How does a small protein grip a surface that is part exposed backbone, part grease and part charge? That is the problem posed by this site on a Pvc16 N-terminal domain-containing protein from Pseudoxanthomonas, where a strand lies alongside hydrophobic side chains, basic residues and the start of a helix.

The target: MSSHEVIALVTDVLRGQLASALPPGTQVIVQAPSPDAPAREGLFVHLLRIALAKARRNEVMERRVGASTLLPPLELELDYLVAGLGGEALVELALLDATLQSVSERPMRLHETLGEGLSQPARWASLASGSLTVRWLLLDVPLEQMAGLWAASGIRQRAGLLVRAEVQWRAEPPSPAPVIGV

The starting binder, a 71-residue minibinder: GDDDDDFELEVDLNPPNLEELAENYSEFLDAIEEFDEESEDDGYDSVEVELMEEALAYMEERLENYQRASS

Predicted starting complex, target first:
Amino acid sequence: MSSHEVIALVTDVLRGQLASALPPGTQVIVQAPSPDAPAREGLFVHLLRIALAKARRNEVMERRVGASTLLPPLELELDYLVAGLGGEALVELALLDATLQSVSERPMRLHETLGEGLSQPARWASLASGSLTVRWLLLDVPLEQMAGLWAASGIRQRAGLLVRAEVQWRAEPPSPAPVIGV
Amino acid sequence: GDDDDDFELEVDLNPPNLEELAENYSEFLDAIEEFDEESEDDGYDSVEVELMEEALAYMEERLENYQRASS
């Protein structure tokens, strides 16, 4: 039985996109909070929240009547805390500026582009073509809420951005209909 | 039907303490069981279950981190 690692894939896509926007040698670190591990210098990406939404059966039935291979999309939200760590304050802010610019200039990743810059390309290669789309959003969070996020993360408070991935995933389609004219 | 009719599965991986993370984990396990029962006759159960199992792995990692931090 194959295992799909879509959450890990989307996280790697974000890491790669941010890494390509930074000077060579700048690390983008995907890390769970750990008070016992020293912070490394780089751009920290921390997954805070996973939310799943299932397509309703009535909507699925309408799509099946209209398309022989179309499966209902599964919708996924992933919320990430992004911050510069371990450097001088202006360097950390420059990392956030690069993040803001990258997410704003490339807010949507269609399936065909998801393979760019991955540390584990096999995750992308295992998915059916056209099955996954990712949209990045910058969340506007009040200072009080941001302070609470840092406190809960066990990391010293600093400037940060909240990035949401809105993910649409179509499961592997059923067996294709015979191809006409090929 | 509307969106608040369901079975939105939500996991907060960053709650303020270990007790709340453990509660989130327990609630998510219950939600997986209910989802699995609803999808027995549906062609989507293996993919949704795989995604939920991936999410569980992130929660288990976070539980380990909280336990390590609190010792």

Every structure and outcome here comes from computer modelling of the interface, and none is measured. Each candidate mutates the best design so far, the incumbent, and is compared with it.

Q: Does the N14F variant hold onto the target as well as before?

A: No, it is predicted to hold on less well. The binder's N14, in a loop, touches target L48 and A152 and hydrogen-bonds to S153 and the L149 backbone. Phenylalanine rests against L48 and P33 instead, and probably cannot make up for those bonds.

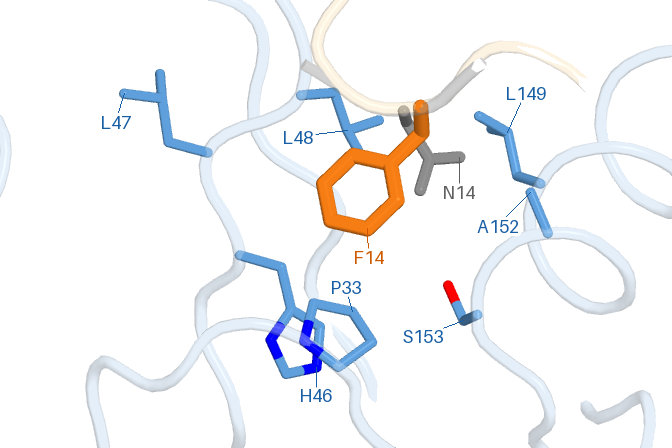
N14F near target P33, L48, L149, A152 and S153, with the old side chain gray, the new one orange and target residues blue. The close-ups each come from a single predicted structure, whose polar contacts are dashed; the discussion ignores those that don't recur across predictions.

Q: After E54T, how well does this binder bind?

A: Probably far less well. E54, on the binder's second helix, hydrogen-bonds to the backbone of target V6, I7 and A8. Backbone NH groups at the start of a helix are natural partners for a carboxylate. With the shorter, neutral threonine, no reliable complex emerges.

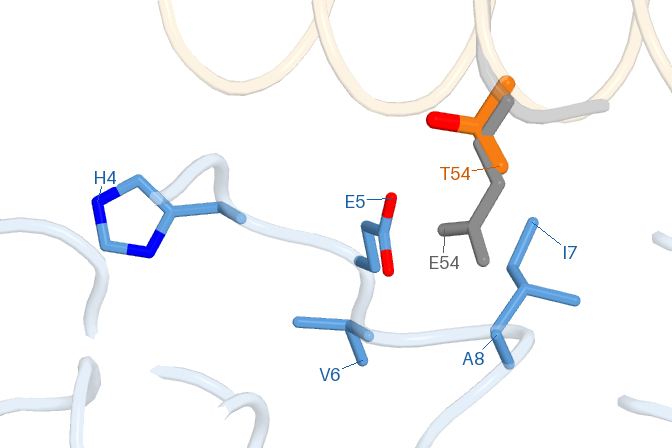
E54T beside target residues H4 to A8.

Q: Is Y58V predicted to be better, worse or a tie?

A: A tie, so the incumbent stays. Y58, further along that helix, lies against target I7 and L47. Valine meets I50 instead, and one hydrophobic contact seems to substitute for another.

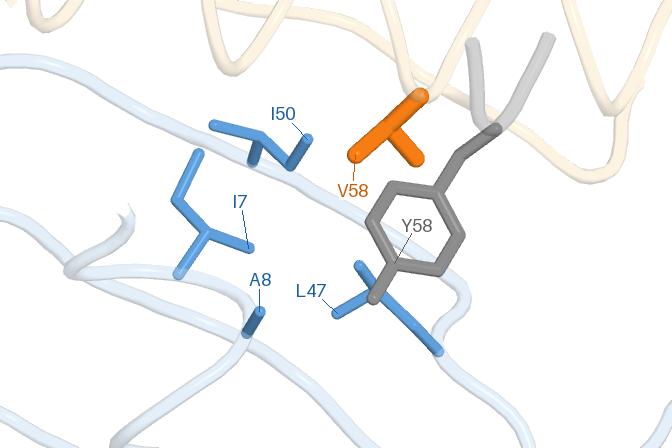
Y58V among target I7, L47 and I50.

Q: Would you expect V11M to destabilise the complex?

A: Yes, it is likely destabilised. The binder's V11 pairs backbone to backbone with target I50. With methionine the binder docks differently, and M11 touches target A8 and T11. Valine's preference for strands may help maintain the original pairing.

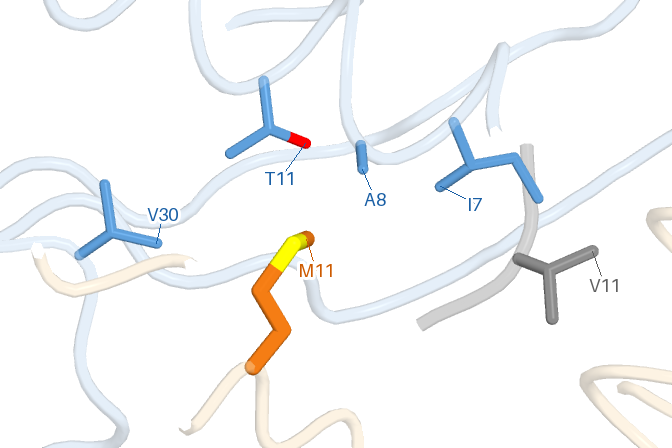
V11M near target I7, A8, T11 and V30, with the old binder laid onto the new pose.

Q: Does N14V keep its grip on the target?

A: No, the predicted hold is far weaker, with no dependable docking. Valine's side chain cannot reproduce asparagine's hydrogen bonds to target L149 and S153, and its branching may suit this loop poorly.

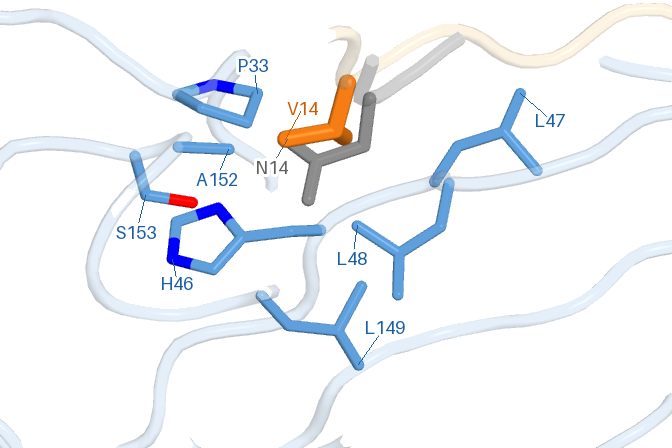
N14V near target L48, L149, A152 and S153.

Q: How well does the binder bind after L13M?

A: Probably less well. L13, in the loop after the binder's strand, nestles against target L47, L48 and I50 and pairs with the L48 backbone. The methionine variant cannot be placed with confidence, which suggests that leucine's shape matters as well as its greasiness.

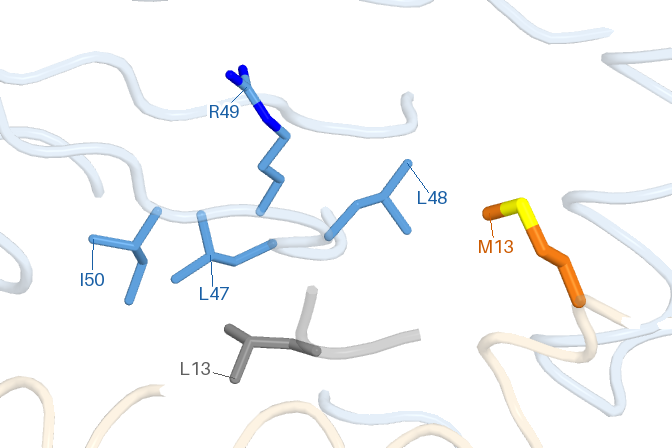
L13M by target L47 to I50, with the variant laid onto the earlier pose.

Q: Better, worse or tie for N14Q?

A: Worse, and by a wide predicted margin, with the binding position left uncertain. Glutamine keeps the amide but extends it by a carbon, perhaps too far for the space by target L149 and S153.

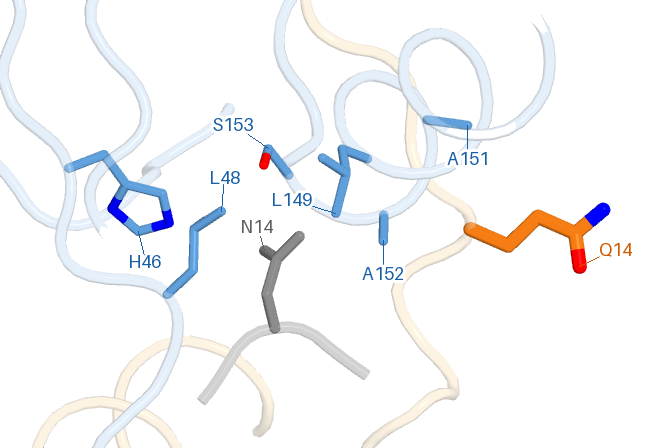
N14Q near target L48, L149, A152 and S153, with the variant laid onto the earlier pose.

Q: Should we expect E54V to destabilise the complex?

A: Yes, probably severely, and no trustworthy arrangement appears. Valine has nothing to offer the backbone NH groups of target V6, I7 and A8, which glutamate satisfies.

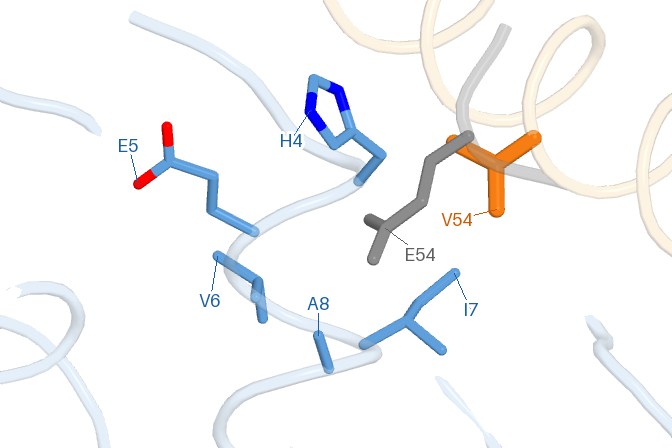
E54V beside target residues H4 to A8.

Q: Does E48V hold on as well as the incumbent?

A: Yes, it is predicted to hold on even better, and it becomes the incumbent. Both side chains touch target L74 from the binder's second helix, but valine is plausibly a better neighbour for leucine than a charged group is. Binder Y44 also moves from target L71 to L74.

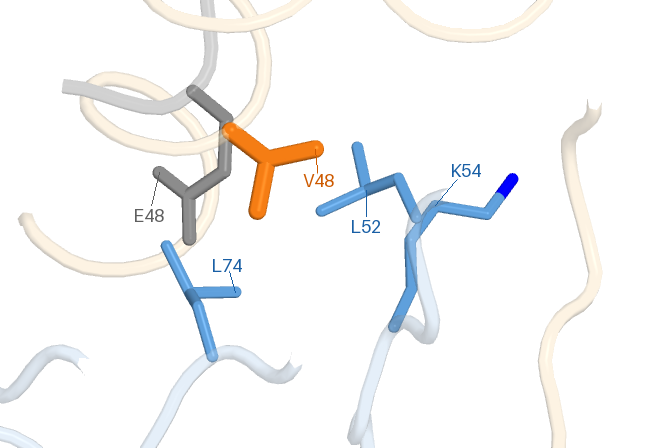
E48V near target L52, K54 and L74.

Q: With L9V added, how well does the binder bind?

A: Probably better, so this mutation is carried forward too. Position 9, in the binder's strand, keeps its backbone pairing with target L52, and valine also presses against that residue. Binder V47 picks up target P174, while binder L51 trades target L74 for I7. A strand-favouring side chain may help the surfaces settle together.

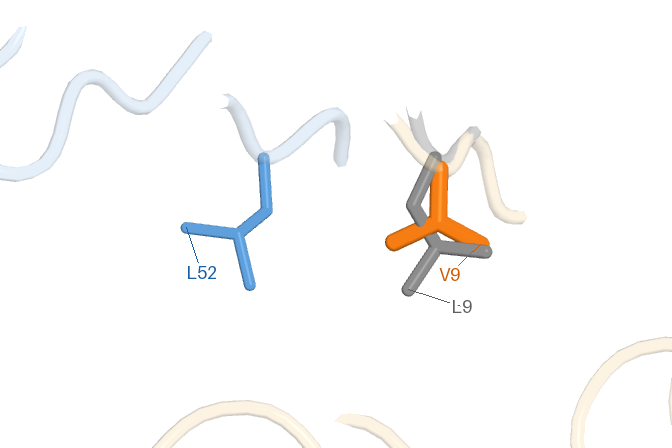
L9V next to target L52.

Q: Which tag fits V11Q: better, worse or tie?

A: Far worse, by prediction, and the binder finds no convincing place on the target. Like methionine, glutamine is longer than valine and lacks its branch near the backbone, so it may support the pairing with target I50 poorly.

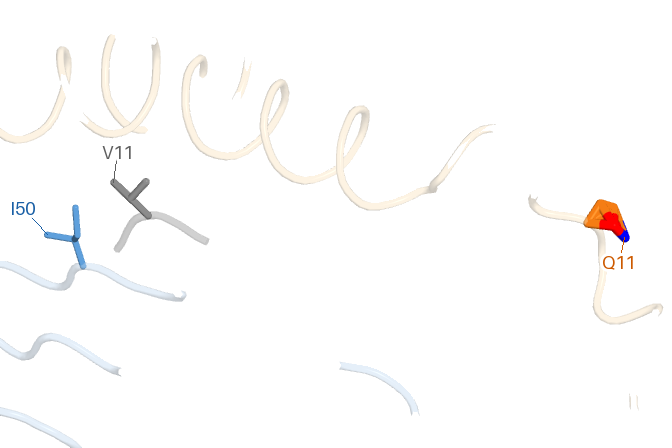
V11Q next to target I50, with the variant laid onto the earlier pose.

Q: Would you expect F35E to unsettle the complex?

A: Yes, it is likely much less stable. F35, on the binder's first helix, leans on target K54. Glutamate looks like a sensible partner for lysine, yet no credible complex results. The contacts do not explain this, though the ring may support the binder's own fold.

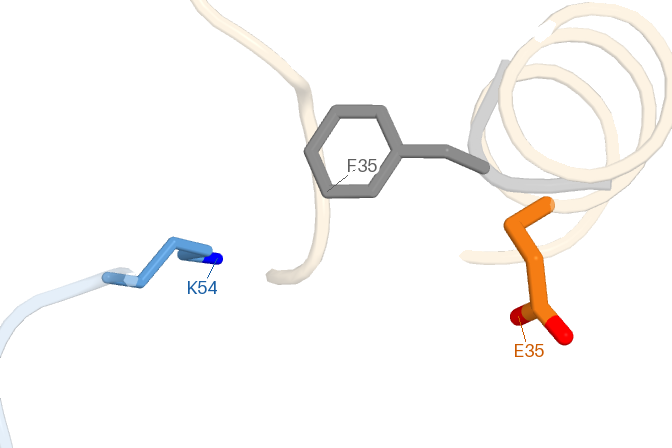
F35E near target K54, with the variant laid onto the earlier pose.

Q: On the current incumbent, does E54T hold on as well as before?

A: No, the modelled hold is weaker. This time the binder docks, and threonine hydrogen-bonds to the backbone of target H4, but glutamate's bonds to V6, I7 and A8 are gone. Binder E50 also loses its hydrogen bond to H4.

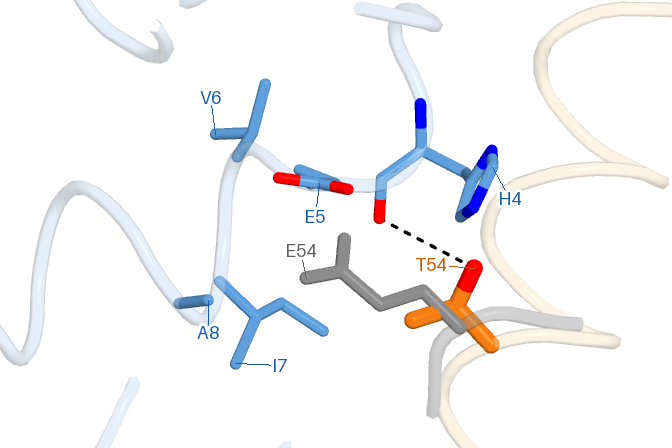
E54T beside target H4, E5, V6, I7 and A8.

Q: After E8Y, how well does this binder bind?

A: Probably better, making it the new incumbent. E8, in the binder's strand, only grazes target L52 and A53. Tyrosine lies against A51 and hydrogen-bonds to R49, apparently putting both its ring and its hydroxyl to use. Binder R62 gains a hydrogen bond to target H46, although V9's packing on L52 and V47's on P174 are lost.

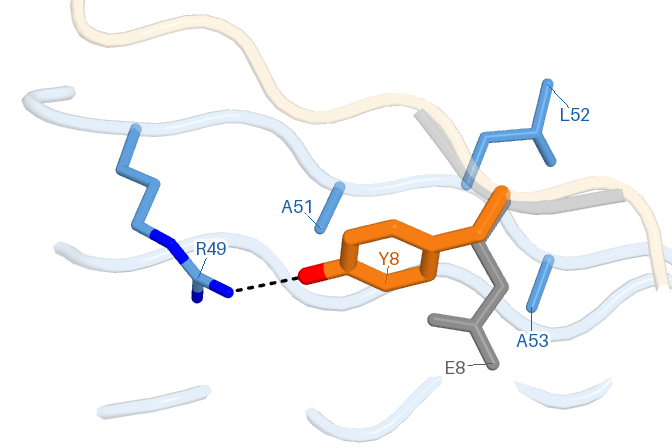
E8Y near target R49, A51, L52 and A53.

Q: Is the prediction for N14D better, worse or a tie?

A: Worse. In this incumbent N14 only rests against target L48, and aspartate does the same, so the local contacts leave the result unexplained. A charge beside leucine may be costly, and binder F7 loses its backbone pairing with target K54.

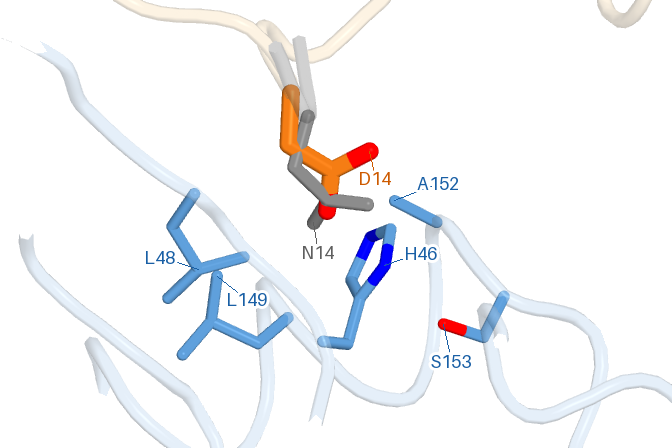
N14D near target H46, L48, L149, A152 and S153.

Q: Is E54F likely to destabilise the complex?

A: Yes, the expected loss is large. The binder shifts, and phenylalanine settles against target L47 and I50, abandoning the backbone of V6, I7 and A8. Binder F7 and Y44 lose their packing on target K54. New hydrophobic contact seems a poor exchange for glutamate's anchoring.

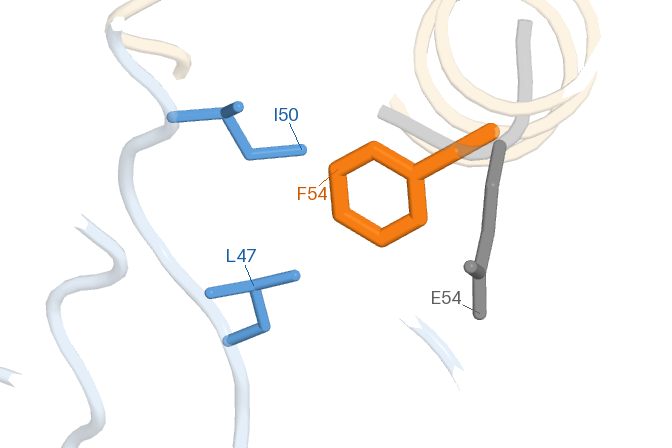
E54F near target L47 and I50, with the old binder laid onto the new pose.

Q: Does the D6E variant hold onto the target as well as before?

A: Yes, just as well in the prediction, so the incumbent stays. The binder's D6, in a loop, brushes target A55 and R56. Glutamate keeps the charge and skims A53 and K54 as well, without forming any firm contact.

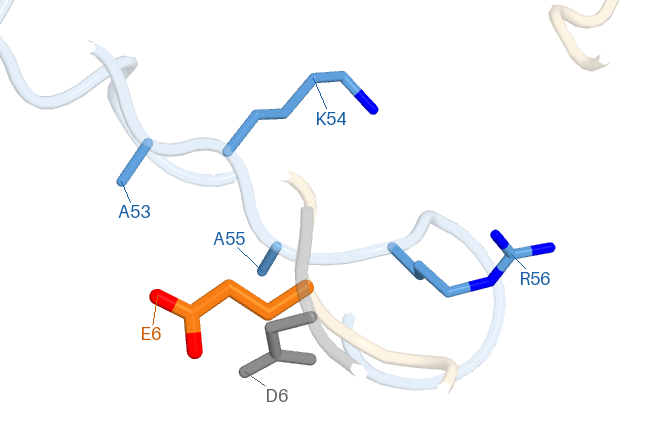
D6E near target A53, K54, A55 and R56.

The best design overall is E8Y/L9V/E48V, predicted to bind far better than the start, with a confidently modelled interface.

Its sequence: GDDDDDFYVEVDLNPPNLEELAENYSEFLDAIEEFDEESEDDGYDSVVVELMEEALAYMEERLENYQRASS

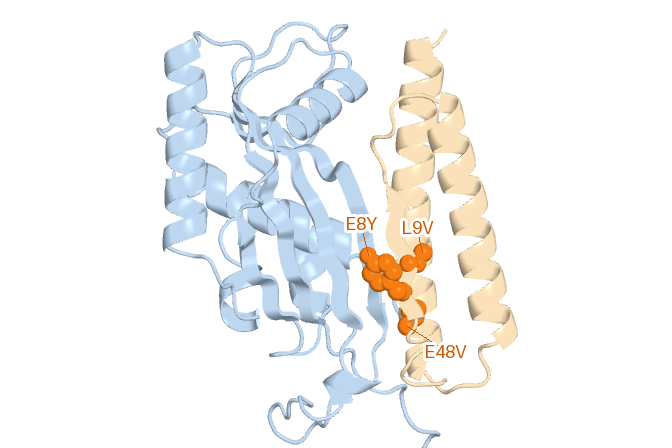
The final complex, with the target pale blue, the binder pale orange and the side chains that differ from the start as orange spheres.

So what does this target want? The predictions favor a binder strand that pairs with the target's backbone, with binder F7, V9, V11 and L13 facing target K54, L52, I50 and L48 respectively. They favor valine at 9 and 11, leucine at 13 and asparagine at 14. Target R49 is met by a tyrosine at 8 and a salt bridge from E10.

Along the binder's second helix, the predictions favor glutamate at 54 to cap the target's helix at V6 to A8, and a small hydrophobic residue at 48 against target L74. Binder Y44, V47 and L51 complete the hydrophobic cover around target L74 and W169, while D45 forms a salt bridge with target K54. Position 58 accepts tyrosine or valine, and position 6 takes either acid.

The changes to avoid, on these predictions, are replacing the binder's E54 or N14, putting long flexible side chains at 11 or 13, and swapping the ring at 35 for an acid.